Interviewer: A tyrosine stands out at this site, on a loop just beyond a lysine-rich helix. It belongs to our target, the YjcQ protein from Bacillota.

The target sequence is: MDNFKIIYKILKTLEKAMDYDEFDARLISAETLGVSQNRWEAIMVMLQDEGYIEGISYVKSMGMRGVKLIDLKITLKGLEYLEENSFMKKAANLAKGIADLIP

The starting design, an 85-residue minibinder, is: NPSNMSKEEREEMENHLKELDIKLGGLEGFYEKQADVIKILEERGVPPTEESQAKVMAEEAKSYGIKTKEEVKEFYLKNFGIKIQ

Here is the predicted structure of the unmutated complex.
Amino acid sequence: MDNFKIIYKILKTLEKAMDYDEFDARLISAETLGVSQNRWEAIMVMLQDEGYIEGISYVKSMGMRGVKLIDLKITLKGLEYLEENSFMKKAANLAKGIADLIP
Amino acid sequence: NPSNMSKEEREEMENHLKELDIKLGGLEGFYEKQADVIKILEERGVPPTEESQAKVMAEEAKSYGIKTKEEVKEFYLKNFGIKIQ
């Protein structure tokens, strides 16, 4: 659940950011999300490698390490992830089953 | 760059993040409730299918005085942030 919440917050916020000309990425920084820098960087790399976001670069050479935000955006695949989110769907389906049992 | 967002736009994004935290907290609470229901079913020796889970949760809703499908929908939206179609 914790990783899901972080990923969902990142993607949902980047979806909202499409409404603006400029977006302050510090609003979804590791500090803002309440996670370690290492975990945040791993999640961001994973999201880009899976095609959910774009516009980050990372360096793992010459003793340097870190994610750089160049032009952070959500992708179409990221938008599809938000629509097909199994945690939201599973909860809604169970709740509907509960409602169907009330006469 | 923070200097490029207006004060109003930043406030909208901050409110978005607060609302999102509330929604995700509600969802987490729902899954914590589901885990409690699964434990109840295990103690009863009943397999925790979607049907058996829903029956226990419906029993709990009725114990709160919930009488209609509309009241269930309102309860889940308010307490867990779950919208039932």

How do the two fit together?

Designer: All structures and binding effects here come from computed models of the complex, with nothing measured. That tyrosine is the target's Y20. The binder's first helix runs from there past the target's K16, K9 and K5, while its second and third helices meet the target's C-terminal helix. Each mutant alters the binder and is compared with the incumbent, the best design so far.

Interviewer: Can you tell me whether E28F improves or worsens binding?

Designer: It is predicted to worsen it greatly. Binder E28 forms a salt bridge with target K5, despite lying near the acidic D2. Phenylalanine rests against the target's M1 and K5 but cannot pair with a charge, and binder H16 also loses its hold on target K12 and T13. The salt bridge seems worth more than the aromatic contact. The starting design stays.

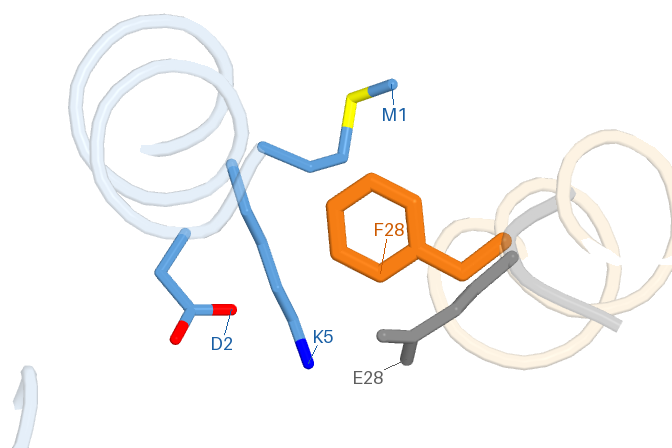
E28F beside target M1, D2 and K5, with the old side chain in gray, the new one in orange and target residues in blue. Each close-up shows one of several predicted models, with close polar atoms joined by dashes; some don't hold up in repeat predictions, and the text doesn't count them.

Interviewer: Could V72A weaken the interaction?

Designer: Unlikely; the model says it strengthens it. In the third helix, valine touches target A99 and I102, and alanine keeps only A99. Elsewhere, though, binder F30 gains target A95 and I98, and the backbone of binder N4 hydrogen-bonds to target E22. The smaller side chain may let the binder settle closer. V72A becomes the incumbent.

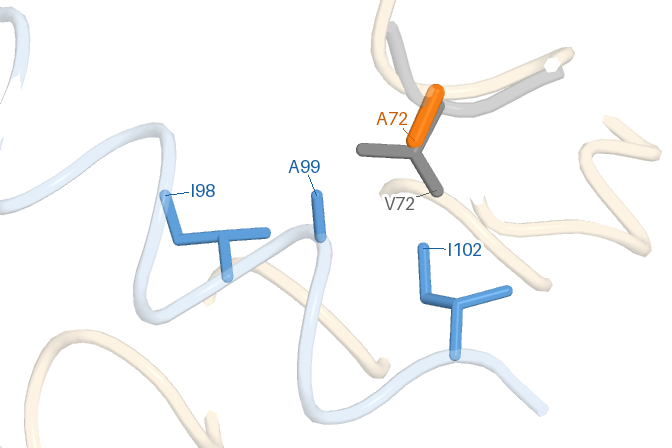
V72A with target I98, A99 and I102.

Interviewer: Classify the effect of D21E+K67E on binding as increased, decreased or unchanged.

Designer: Sharply decreased, by prediction. Binder D21, in the first helix, pairs with target K9. In the mutant the pose shifts: E21 pairs with target K77 instead, and binder M5 and E9 leave target Y20. Position 67, in a loop, only grazes the target's tail with either side chain. The longer acid or the charge reversal could be responsible, and neither is kept.

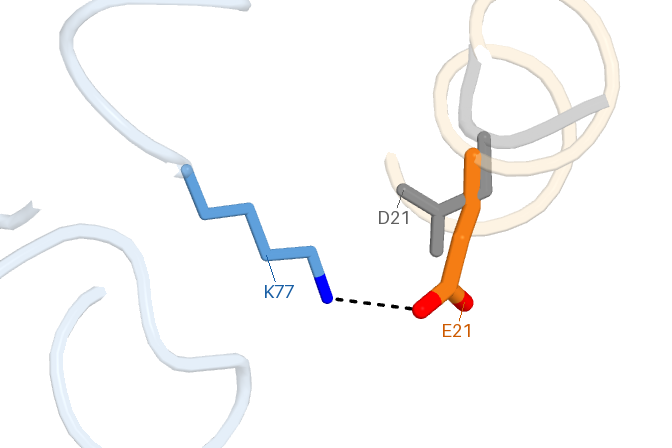
D21E near target K77, with the old binder laid onto the new pose.

Interviewer: Is binding preserved in the K69F variant?

Designer: No, it is predicted to fall steeply, and the model cannot place this binder reliably. In the incumbent, K69 of the third helix lies against target A99 and forms a salt bridge with D100. Phenylalanine cannot make that pair, which may explain the loss, but there are no trustworthy new contacts to examine.

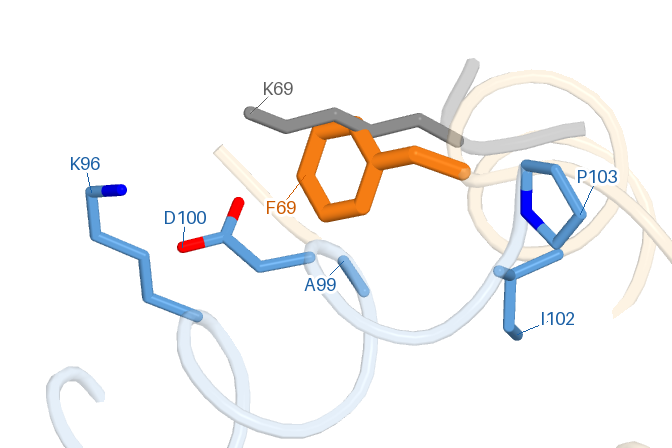
K69F laid onto the earlier design's pose, near target K96, A99, D100 and I102.

Interviewer: Should L17Y+L27I be avoided?

Designer: Yes, modelled binding drops heavily. Both sit in the first helix. Binder L17 touches only target L27, whereas tyrosine also reaches K9, T13 and T32, hydrogen-bonding to T13 and the L27 backbone. At binder position 27, isoleucine keeps target M88 and trades M1 for F87. The backbone bond from binder N4 to target E22 disappears. The added contacts don't explain the decline, though a bulky ring or a branched residue in the helix might strain the fit.

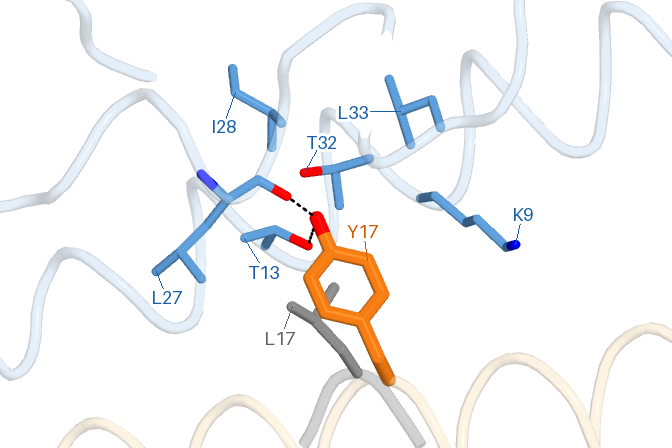
L17Y among target K9, T13, L27 and T32.

Interviewer: Does E12V+K67I improve or worsen binding?

Designer: It worsens it in the prediction. Binder E12 hydrogen-bonds to target Y20, while valine has no polar group to offer and hardly reaches the ring. Position 67 remains at the fringe of the interface. The lost hydrogen bond is a plausible cause, although the two substitutions cannot be separated.

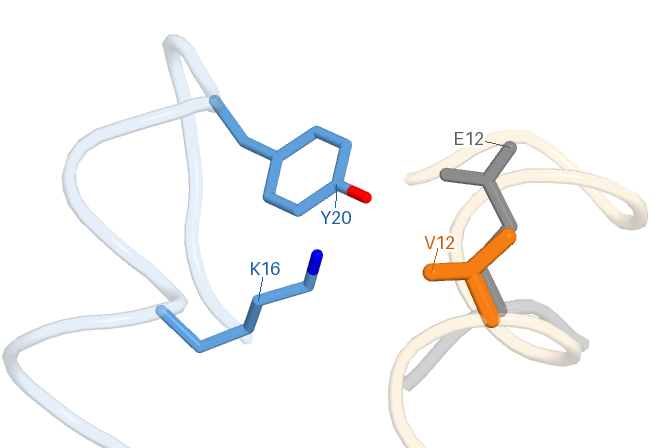
E12V near target K16 and Y20.

Interviewer: Could E9W+L27Y weaken the interaction?

Designer: Yes, it is expected to. Binder E9, early in the first helix, leans on target Y20. Tryptophan spreads over the target's Y20, E22, F23, D24 and L27 and bonds to the E22 backbone. Binder Y27 keeps target M88 and exchanges M1 for F87 and A91. Meanwhile binder M5 and M13 both lose target Y20, so the large rings may be displacing useful neighbors. V72A remains the incumbent.

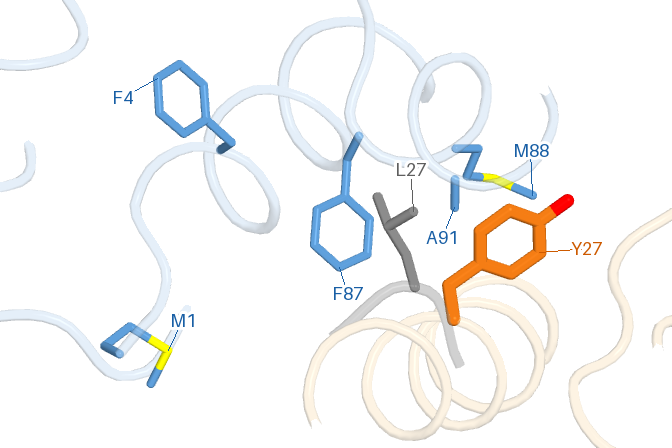
L27Y with target M1, F4, F87, M88 and A91.

Interviewer: How would you classify I82L: increased, decreased or unchanged?

Designer: Predicted binding is about unchanged. In the binder's final loop, isoleucine touches target A91 and A92, and leucine retains only A91. This small nonpolar patch apparently accepts either shape. With no clear gain, I82 stays.

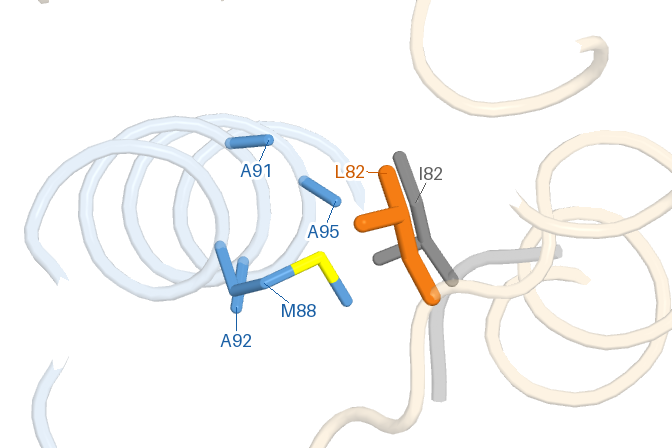
I82L beside target M88, A91, A92 and A95.

Interviewer: Is binding preserved with A54D?

Designer: No, the computed binding is much weaker. Binder A54, in the second helix, sits against target I98. Aspartate touches G97 as well, but neither offers a positive charge to balance it. Binder Q34 also loses target L94, and N4 loses its bond to target E22. Pressing a carboxylate onto a nonpolar face probably costs it the water it needs.

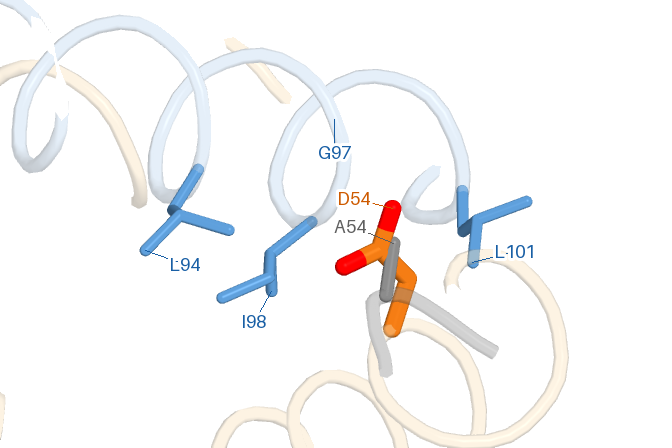
A54D facing target L94, G97, I98 and L101.

Interviewer: Should L17E+E28I be avoided?

Designer: Yes, predicted binding drops. Binder E17 gives up the nonpolar contact with target L27 and hydrogen-bonds to T13, while binder H16 loses its own bond to that threonine. Binder I28 touches target M1 but has no salt bridge to K5. That echoes E28F, though here either substitution may contribute.

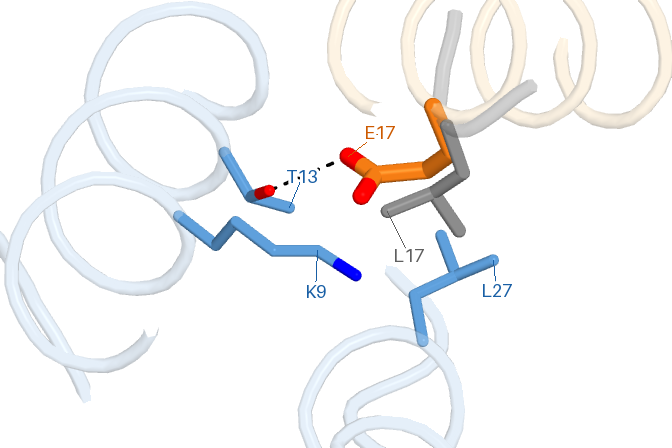
L17E with target K9, T13 and L27.

Interviewer: Can you tell me whether H16N+L20Q helps or hurts binding?

Designer: It helps, according to the model. Both face the target's lysine-rich helix. Binder H16 touches target K12, T13 and K16 and hydrogen-bonds to T13, whereas asparagine keeps only K16. Binder Q20 takes over the bond to T13, retaining leucine's contacts with target Y8 and K12 but dropping K9. Binder M13 also gains target A17, and binder L24 gains target F4. Neutral amides plausibly suit this polar stretch, though the credit belongs to the pair. Both join V72A in the new incumbent.

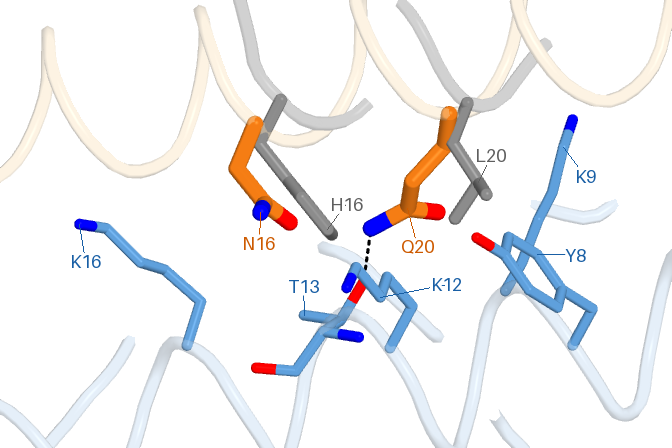
L20Q and H16N along target Y8, K9, K12, T13 and K16.

Interviewer: Could N16Y+K69E weaken the interaction?

Designer: Yes, the prediction is weaker. Binder Y16 keeps target K16 and adds a hydrogen bond to K12, but binder Q20 loses target Y8 and T13. Binder E69 still touches target A99, yet now sets a negative charge beside D100, where lysine makes a salt bridge. Disturbing Q20 and reversing that charge could each do harm.

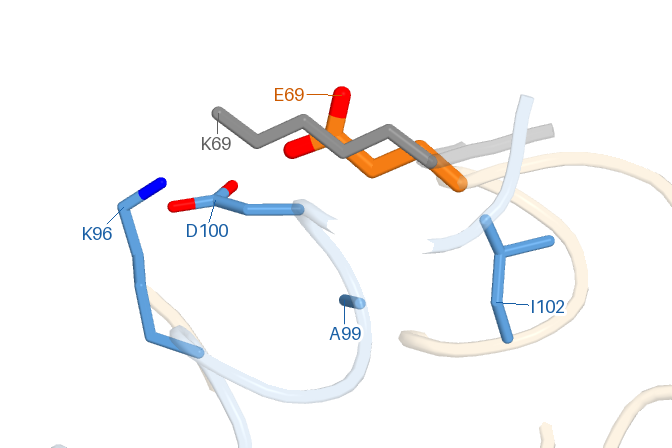
K69E near target K96, A99, D100 and I102.

Interviewer: Classify the effect of F30Y on binding.

Designer: Greatly decreased in the model. Binder F30, in the first helix, nestles among target A91, L94, A95 and I98. Tyrosine hydrogen-bonds to the A95 backbone but loses the nonpolar contacts with A95 and I98, and binder Q20 loses its bond to target T13. This greasy patch seems to accommodate a hydroxyl poorly, even when it finds a partner.

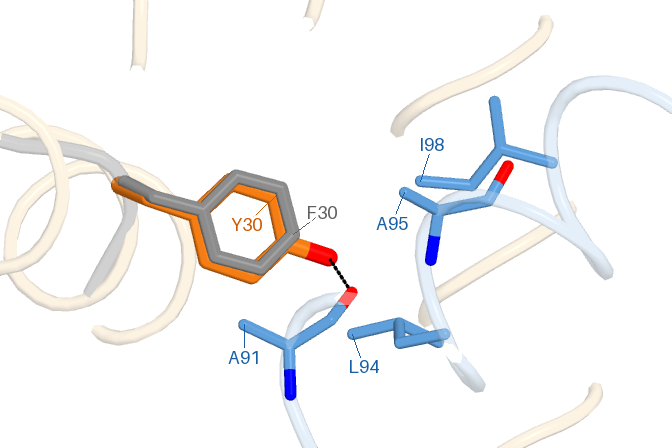
F30Y among target A91, L94, A95 and I98.

Interviewer: Does M5L+T68D preserve binding?

Designer: No, a large reduction is predicted. Binder M5, in the opening loop, contacts target Y20 and F23, while leucine reaches only Y20. Loop position 68 merely brushes the target's tail before and after. Binder Q20 also loses target Y8, and binder M57 loses target L94. Methionine's reach may matter, but the local contacts hardly account for so large a drop, and the new aspartate may play a part.

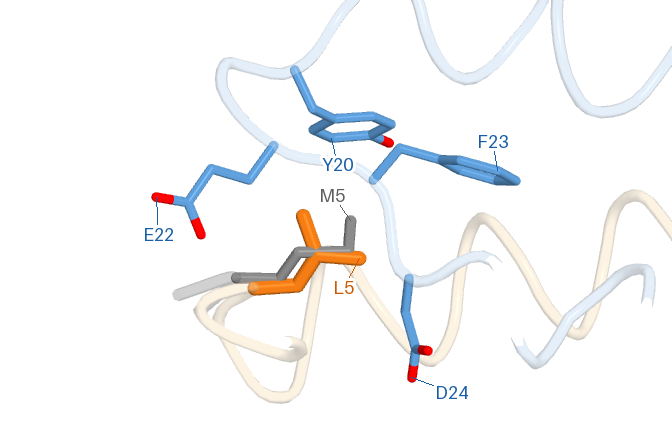
M5L beside target Y20, E22, F23 and D24.

Interviewer: Should I84Q be avoided?

Designer: Yes, expected binding falls a long way. Near the binder's C-terminus, I84 lies against target A95 and K96, and glutamine makes no lasting contact. Despite some new contacts elsewhere, binder Q20 loses target Y8 and T13, and binder Q34 loses target L94. The isoleucine probably anchors this loop in a way a polar side chain cannot.

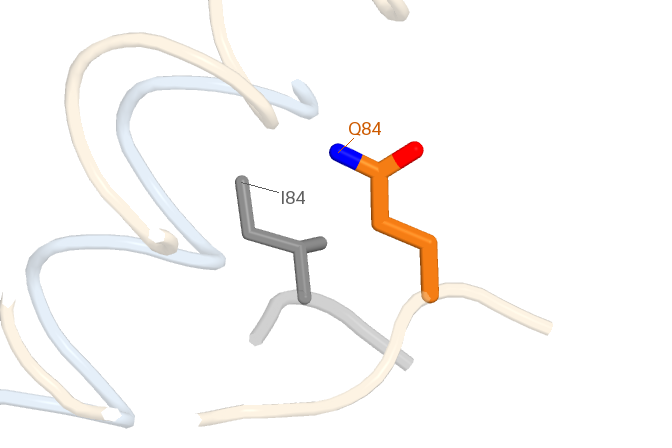
I84Q, with the old binder laid onto the new pose and no target residue close enough to be drawn.

Interviewer: Does Q53Y improve or worsen binding?

Designer: It is predicted to worsen it severely, with no dependable placement of the binder. Q53, in the second helix, only skims target L94, so its contacts don't explain the result. The ring might disturb the binder's own packing, but that is a guess.

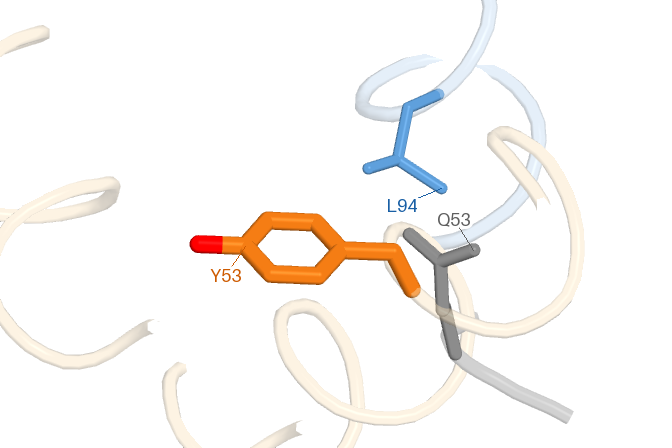
Q53Y laid onto the earlier design's pose, near target L94.

Interviewer: Which design comes out best overall?

Designer: The one carrying H16N+L20Q+V72A. It is predicted to bind better than the start, with a confidently modelled interface.

Its sequence is: NPSNMSKEEREEMENNLKEQDIKLGGLEGFYEKQADVIKILEERGVPPTEESQAKVMAEEAKSYGIKTKEEAKEFYLKNFGIKIQ

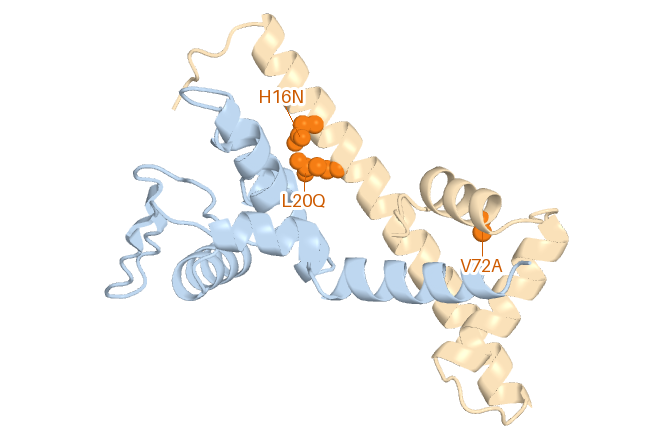
The whole final complex, with the target in pale blue, the binder in pale orange and side chains that differ from the start as orange spheres.

Interviewer: So what does this target want from a binder?

Designer: On the target's C-terminal helix, from A91 to I102, the predictions favor a close nonpolar fit. That means phenylalanine at binder position 30, alanines at 54 and 72, isoleucine at 84, and isoleucine or leucine at 82. At the edge, they favor binder K69 paired with target D100.

Along the lysine-rich helix, they favor binder E28 and D21 opposite target K5 and K9, with N16 and Q20 together near target K16 and T13. Around target Y20, they favor keeping the binder's methionines at 5 and 13 and the hydrogen bond from E12, although none of those is varied alone.

They disfavor giving up salt bridges, putting polar groups on the nonpolar face, and adding large aromatic rings, which can gain contacts while predicted binding declines.